The target is the HpaB protein, or possibly a single domain of it. Its binding site combines a largely hydrophobic helical surface with neighboring strands and loops that carry several acidic residues.

Target sequence: MSSARFETIVRQMCEALDLPDVESVLDRRVLWVEGFEVYLHLPTPQPEDDVKEEALYLRIAYGLPPAGRTLTVFRLLLEANLSVYAQDQAQLGLNDDGVIVLIVRVPLDDDVDGAWICDLLAHYAEHGRYWNNNIFVAHDEMFEGIATGNYLWLRA

Starting design, a 68-residue minibinder: SLSLRAQFVYNFGVALRNDGLLSEDDFDEFARLVRNGDDSGIVDLMLAAGMSEEQIIEKYREHTESVR

Predicted structure:
């Protein structure tokens, strides 16, 4: 993605979110959307890449699993990634601190602007709130509930 | 064909095989479990292959960071 297009998108995002300090976001590559930290990643151009598929990568920090539940929450993360209903370009990962992050690839066609991206992020913030309210605080019986229930919360 | 989310997990299995943590036979089973959406089977397989919980989580963090 060109530096000029990235700057335009960040400026549009800041306008949509009523954030006055665009230069801080451009420099730090992080902003807050509905209570979640969102990191903006520019992919390094590769000579073999399909240049017609420009993309912005977003990493949305959902939260840190409780101590003693890391493998339990990891099983839920794998289930979320393996759901047959998960058809978008968002994947669940772990950052260096063990925080669950949603990695979102945003293809940048002509119709995508910063306001559109902010609407997308608001959608994923609902998914993040589900994790915080239901997964990170859940008791050990969570896997039984997932095995018997509908996994709609895993669809982003 | 796998969804993008399932492909991410499949590629984790490839990384584990390339690191020598899964044998070719273990990876074949890993891939089968991914296609079937069997998350518990995947975790059980990695544990049976000798990986500790800490090692599984560490390798997944490394895999996450390898994506651009």
């Amino acid at each position: 993605m060109s530096s000029a297009r990235f700057e335009t998108i960040v400026r549009q995002m800041c306008e949509a979110l009523d954030l006055p300090d665009v230069e801080s976001v451009l420099d730090r590559r992080v902003l807050w959307v509905e209570g979640f930290e969102v990191y903006l990643h520019l992919p390094t151009p590769q000579p073999e890449d399909d240049v017609k598929e420009e993309a912005l990568y977003l990493r949305i920090a959902y939260g840190l699993p409780p101590a003693g539940r890391t493998l339990t929450v990891f099983r839920l993360l794998l289930e979320a990634n393996l759901s047959v209903y998960a058809q978008d370009q968002a994947q669940l990962g772990l950052n260096d601190d063990g925080v669950i992050v949603l990695i979102v690839r945003v293809p940048l066609d002509d119709d995508v602007d910063g306001a559109w991206i902010c609407d997308l992020l608001a959608h994923y913030a609902e998914h993040g709130r589900y994790w915080n309210n239901n997964i990170f605080v859940a008791h050990d019986e969570m896997f039984e509930g997932i095995a018997t229930g509908n996994y709609l919360w895993l669809r982003a | 064909s796998l969804s993008l989310r399932a492909q991410f997990v499949y590629n984790f299995g490839v990384a584990l095989r390339n690191d020598g943590l899964l044998s070719e036979d273990d990876f074949d089973e890993f891939a089968r479990l991914v296609r079937n959406g069997d998350d518990s089977g995947i975790v059980d397989l990695m544990l049976a292959a000798g990986m500790s919980e800490e090692q599984i989580i560490e390798k997944y963090r490394e895999h996450t960071e390898s994506v651009r």

All structures and binding effects here are model predictions, not experimental findings.

At the start, binder helix 1 lies against the target from Leu78 to Gln91, and helix 3 sits on the target helix around Phe74 and Arg75. Binder helix 4 runs from target Leu71 across to Leu94, Asp96 and Arg59. Each step makes substitutions in the baseline, the best design so far, and is compared with it.

## Step 1: V43Y/V67W

The V43Y/V67W variant is predicted to bind the target far worse. Binder Val43, in helix 3, rests on target Leu71, Phe74 and Arg75; tyrosine trades Leu71 for Leu78. In the binder's tail, Trp67 gains contacts with target Arg59 and Ile103, while helix 1 loses some of its own. The added bulk may shift the binder. Neither substitution is kept.

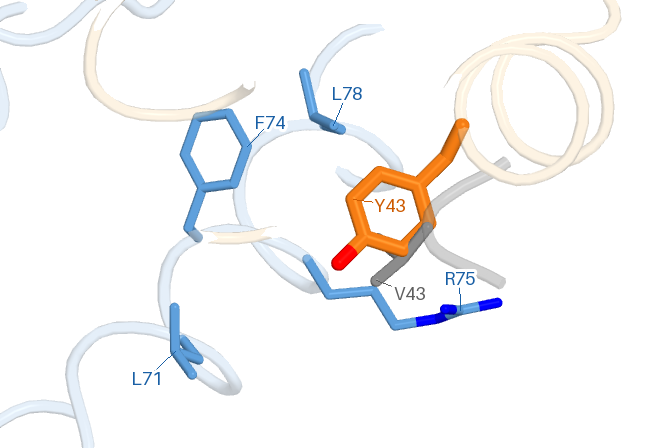
V43Y beside target Leu71, Phe74, Arg75 and Leu78, with the old side chain gray, the new one orange and target residues blue. Only one of the repeated predictions is pictured each time, with dashes for its possible hydrogen bonds; a bond that most other predictions lack is treated as absent in the text.

## Step 2: D39Q/R61K

Under D39Q/R61K, predicted binding is better. In binder helix 3, Gln39 removes a negative charge next to target Glu79, probably easing repulsion. In helix 4, Lys61 keeps the arginine's contacts with target Leu94, Asn95 and Asp96 and adds a hydrogen bond to the Asp96 backbone. Either could help, and both enter the baseline.

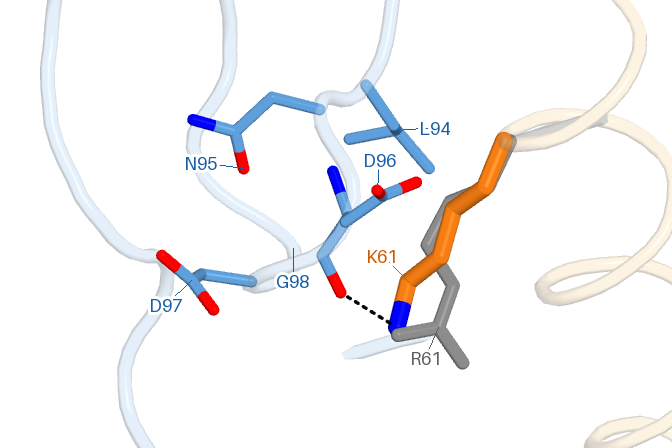
R61K beside target Leu94, Asn95 and Asp96.

## Step 3: L4P/R68Q

With L4P/R68Q in place, modelled binding rises. Binder Arg68 sits near the equally positive target Arg59; glutamine removes that pairing, hydrogen bonds to target His41 and touches Pro43. Binder Pro4 keeps contact with target Gln89 but not Asp88, and proline often suits the start of a helix. The pair carries forward.

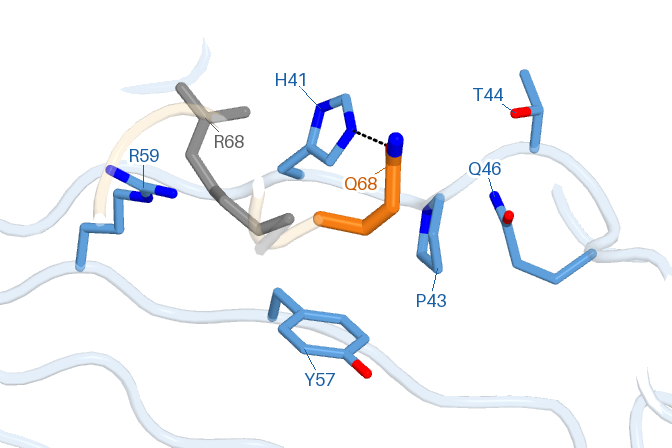
R68Q near target His41, Pro43 and Arg59.

## Step 4: V34W/E53V

Owing to V34W/E53V, the complex is predicted to weaken sharply. Binder position 34, in helix 2, still only grazes target Leu82, and position 53, in helix 4, still meets target Leu71, so local contacts do not explain the drop. Elsewhere, binder Gln39 loses a hydrogen bond to target Glu79. The baseline stays.

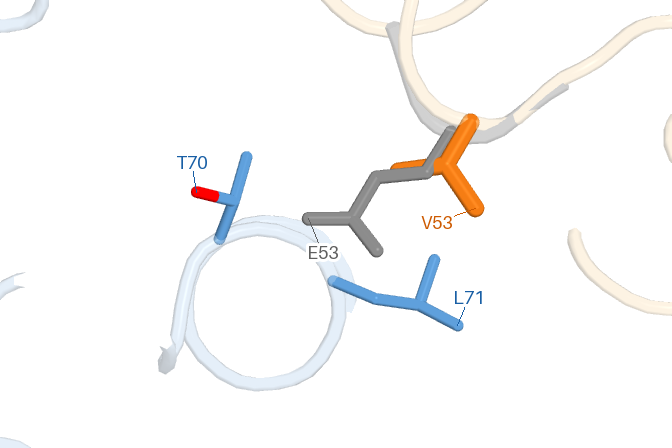
E53V next to target Thr70 and Leu71.

## Step 5: F8Y/K61T

Predicted affinity for F8Y/K61T shows a decline from the baseline. Binder Phe8, in helix 1, touches target Gln91 and Ile103, whereas the more polar tyrosine keeps only Gln91. The short binder Thr61 loses the hydrogen bond to the target Asp96 backbone. Either loss could matter, and both substitutions are dropped.

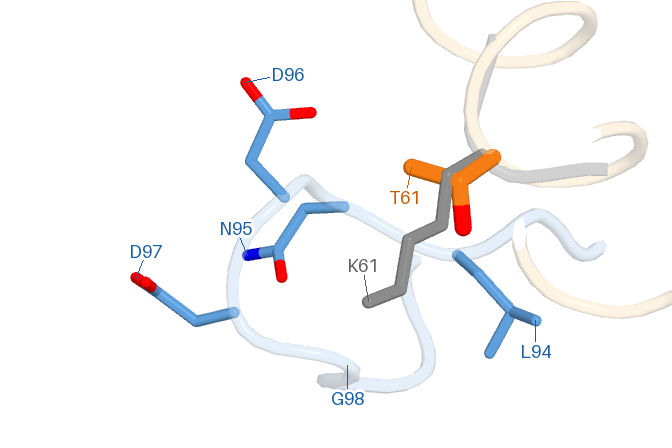
K61T beside target Leu94, Asn95 and Asp96.

## Step 6: F8Y/Q68R

The F8Y/Q68R variant is expected to bind worse. Binder Tyr8 again lacks the contact with target Ile103, and binder Arg68 exchanges the hydrogen bond to target His41 for a backbone bond to target Tyr57. The repeated decline casts suspicion on F8Y without isolating it. The baseline is unchanged.

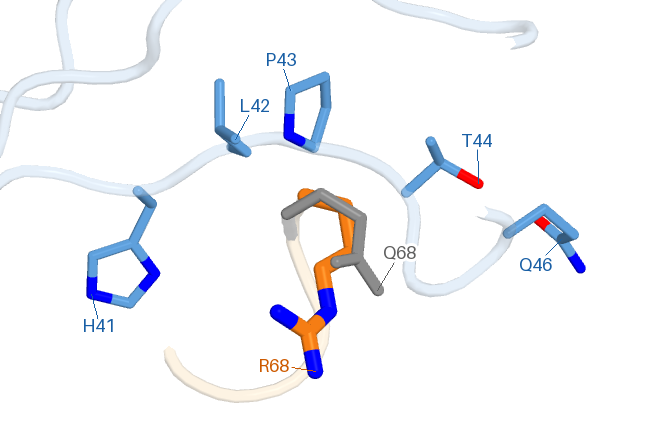
Q68R near target His41 and Pro43.

## Step 7: M46E/K61F

Under M46E/K61F, computed binding is far worse. No reliable bound arrangement emerges, so any explanation is tentative. Binder Glu46, in helix 3, would bring a charge near hydrophobic target Phe74, and the binder's Phe61 side chain cannot hydrogen bond to target Asp96. The pair is set aside.

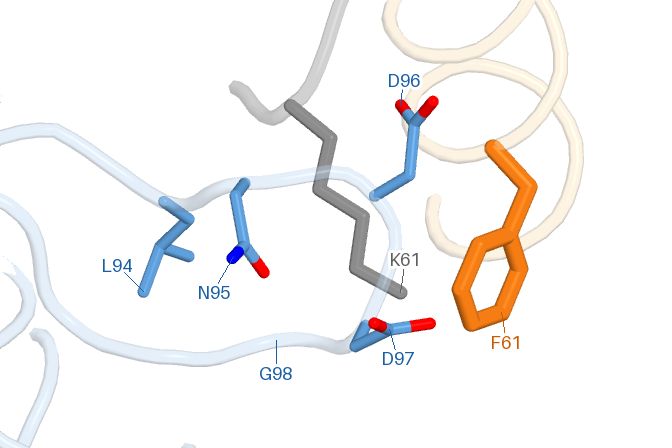
K61F laid onto the baseline pose, near target Leu94, Asn95 and Asp96.

## Step 8: V9S/F12Y

With V9S/F12Y in place, predicted binding falls steeply. In binder helix 1, Val9 nestles against target Leu78, Asn81 and Leu82, while serine only brushes the last two. Binder residue 12 skims target Phe74 with either ring. Lost hydrophobic packing is a plausible cause, though the tyrosine hydroxyl may also cost something. Neither is retained.

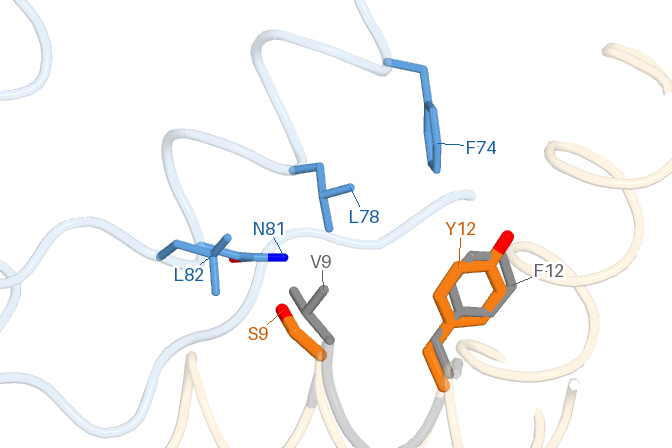
V9S and F12Y with target Phe74, Leu78, Asn81 and Leu82.

## Step 9: R5H/E65R

Owing to R5H/E65R, the modelled complex weakens. Binder Arg5, in helix 1, forms a salt bridge with target Asp88 and hydrogen bonds to the Ala80 and Ala90 backbones. Histidine loses the Ala80 bond and offers Asp88 only a hydrogen bond. In binder helix 4, reversing the charge at 65 swaps a salt bridge with target Arg59 for one with Asp96. The baseline stands.

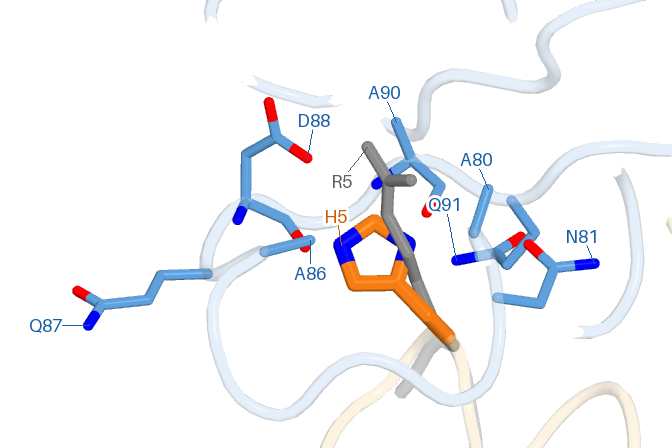
R5H among target Ala80, Asn81, Asp88 and Ala90.

## Step 10: K61H/V67Q

Computed affinity for K61H/V67Q marks a decline from the baseline. Binder His61 preserves the lysine's contacts, including the hydrogen bond. Binder Val67 touches target Ile103 and bonds through its backbone to target Arg59, but glutamine makes no lasting contact. This suggests a loosened tail, and the variant is not kept.

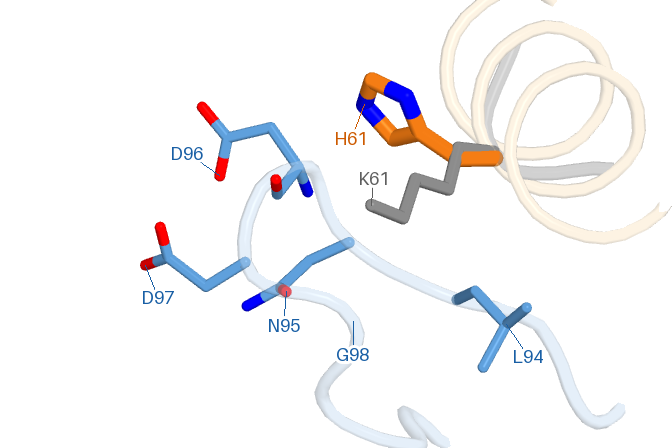
K61H beside target Leu94, Asn95 and Asp96.

## Step 11: I42S/E65Y

The I42S/E65Y variant is predicted to bind worse. In binder helix 3, Ser42 gives up light contact with target Leu78 and Leu82. Binder Tyr65 touches target Asn95 but loses the salt bridge to Arg59, and the backbone bonds from binder Thr64 and Val67 to that arginine also vanish. Binder Glu65 may therefore help position the tail. Both substitutions are discarded.

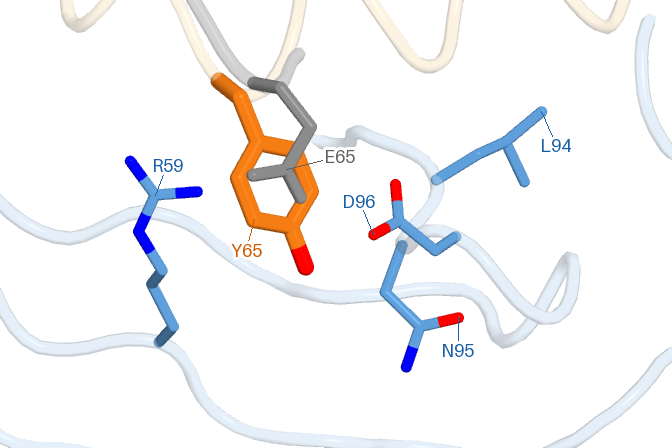
E65Y near target Arg59, Asn95 and Asp96.

## Step 12: F8N/Q68H

Under F8N/Q68H, modelled binding is worse. Binder Asn8 hydrogen bonds to target Gln91 but no longer reaches Ile103. Binder His68 lies against target Pro43 and Tyr57 without the bond to His41. The new contacts apparently do not repay the losses, and the baseline holds.

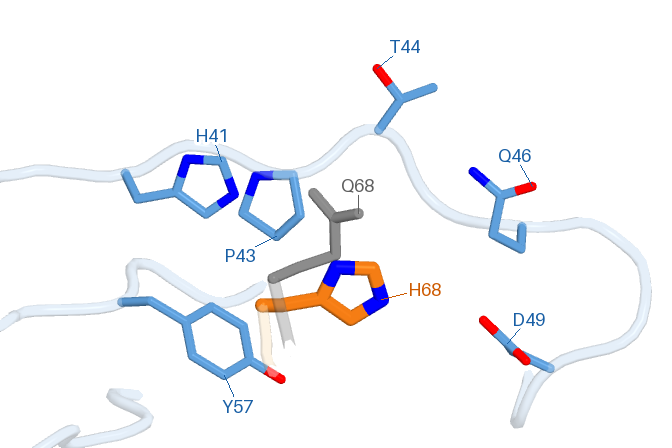
Q68H near target His41, Pro43 and Tyr57.

## Step 13: I42K/K61M

With I42K/K61M in place, expected binding falls a long way. Binder Lys42 gains a salt bridge to target Glu79 but lies on Leu78 and Leu82, perhaps a poor setting for a charge, and binder Gln39 loses its bond to that glutamate. Binder Met61 loses target Asn95 and the hydrogen bond to Asp96. Neither carries forward.

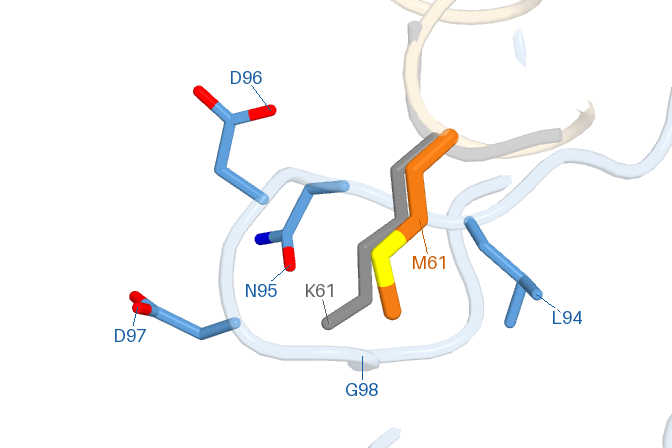
K61M beside target Leu94, Asn95 and Asp96.

## Step 14: R5L/L47V

Owing to R5L/L47V, the complex is predicted to weaken greatly. Binder Leu5 still touches target Asn81, Ala86 and Ala90, but its nonpolar side chain cannot supply the arginine's salt bridge or hydrogen bonds. In binder helix 3, Val47 loses faint contact with target Leu71 and Arg75. The baseline remains.

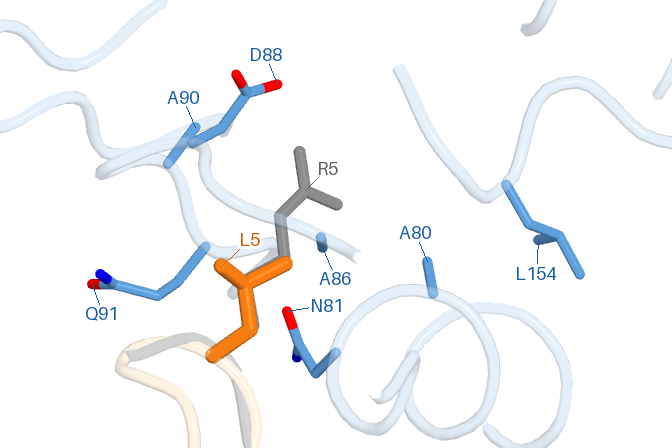
R5L among target Asn81, Ala86, Asp88 and Ala90.

## Step 15: R5Q/I56M

Predicted affinity for R5Q/I56M shows no clear departure from the baseline. Binder Gln5 lacks the salt bridge to target Asp88 yet keeps the packing and the bond to the Ala90 backbone. In binder helix 4, residue 56 stays on target Phe74, now joined by binder Phe12 and Met46. The salt bridge may be dispensable, or the extra packing may compensate. The variant is not adopted.

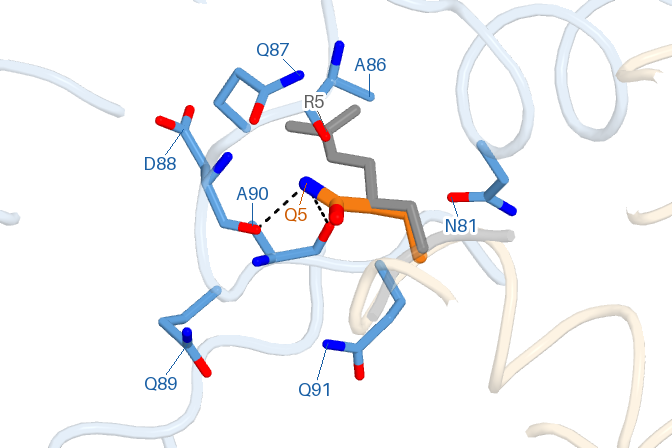
R5Q among target Asn81, Asp88, Ala90 and Gln91.

## Step 16: F8M/Y60G

The F8M/Y60G variant is computed to bind far worse, and its placement on the target is uncertain. In the baseline, binder Tyr60 of helix 4 spans target Phe74, Leu77, Leu78, Gly93 and Leu94, hydrogen bonding to Asn81 and the Leu92 backbone. Glycine would empty this pocket and may destabilize the helix, while F8M removes another ring. Both are rejected.

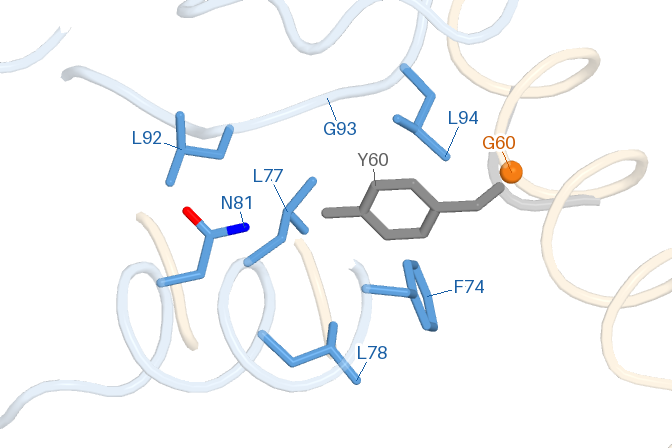
Y60G laid onto the baseline pose, with target Phe74, Asn81, Leu92 and Leu94.

## Step 17: P4Y/R5I

Under P4Y/R5I, predicted binding is much worse. Binder Tyr4 keeps target Gln89 and adds Arg105, but binder Ile5 makes none of the arginine's polar bonds. Together with the leucine variant, this suggests that position 5 needs a hydrogen bond donor. The baseline is retained.

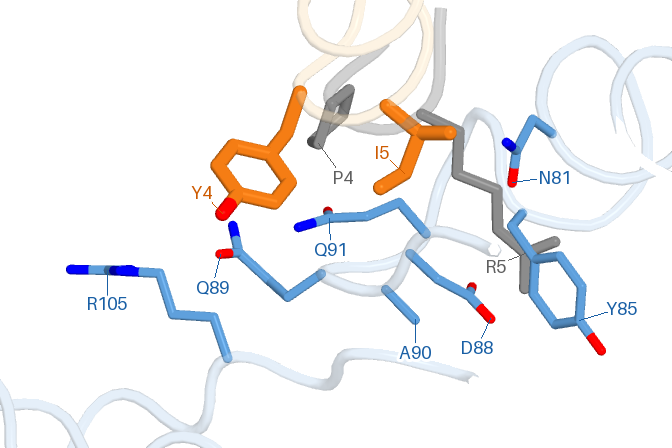
R5I and P4Y near target Asp88, Gln89, Ala90 and Arg105.

## Step 18: S3L/Q39A

With S3L/Q39A in place, predicted binding rises. Just before binder helix 1, Leu3 settles against target Gln87, which serine only grazes. Binder Ala39 stays on target Leu78 and Glu79 without the hydrogen bond, and binder Ile42 and Met46 now engage target Leu78 and Phe74, respectively. Closer packing may outweigh the lost polar contacts, which include the salt bridge from binder Asp44 to target Arg75. Both substitutions are kept.

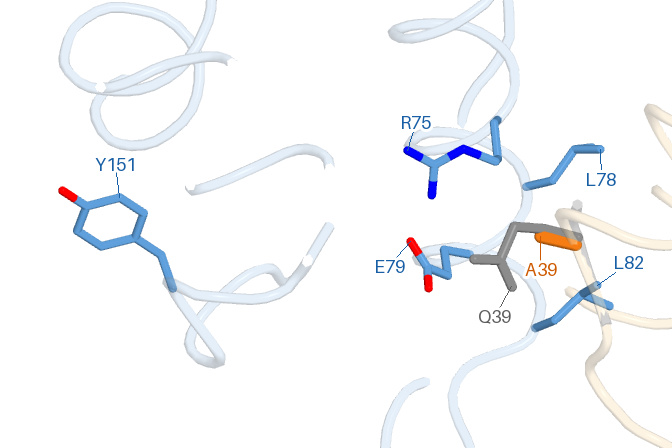
Q39A beside target Arg75, Leu78, Glu79 and Leu82.

## The resulting design

The best design overall carries S3L/L4P/D39A/R61K/R68Q. It is predicted to bind far better than the start, with a confidently modelled interface.

Final sequence: SLLPRAQFVYNFGVALRNDGLLSEDDFDEFARLVRNGDASGIVDLMLAAGMSEEQIIEKYKEHTESVQ

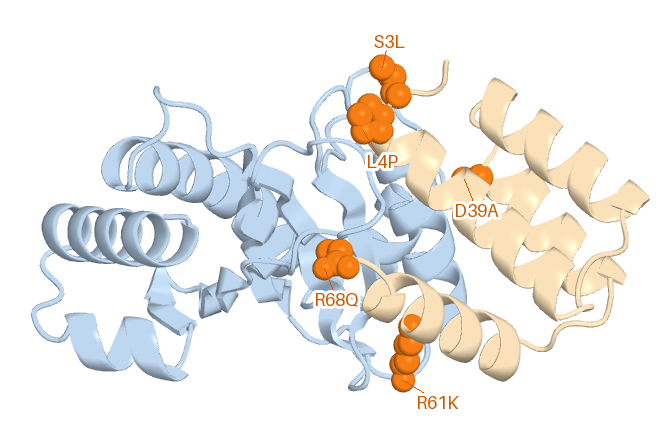
The whole final complex, with the target pale blue, the binder pale orange and side chains that differ from the start as orange spheres.

Because substitutions come in pairs, preferences at single positions are inferences. The predictions favor a hydrophobic face over target Leu71, Phe74, Leu78 and Leu82, built from compact binder Val9 and Val43 with Phe12, Ile42, Met46, Ile56 and Ile57. Binder Tyr60 links the target's helix and strand with a ring for packing and a hydroxyl for hydrogen bonding.

Around this core, they favor a long hydrogen bond donor at binder position 5 (arginine, or possibly glutamine), phenylalanine at 8, lysine at 61, and glutamate at 65 facing target Arg59. Neutral side chains are preferred at binder positions 39 and 68, which otherwise meet like charges on the target. Binder Leu3, Pro4 and Val67 supply nonpolar contacts at the edges.

The predictions disfavor variants with polar or charged side chains at binder positions 9, 42 or 46, a bulky ring at 43, a nonpolar residue at 5, or no side chain at 60. An added salt bridge or hydrogen bond is no assurance of better predicted binding when existing contacts are lost along with it.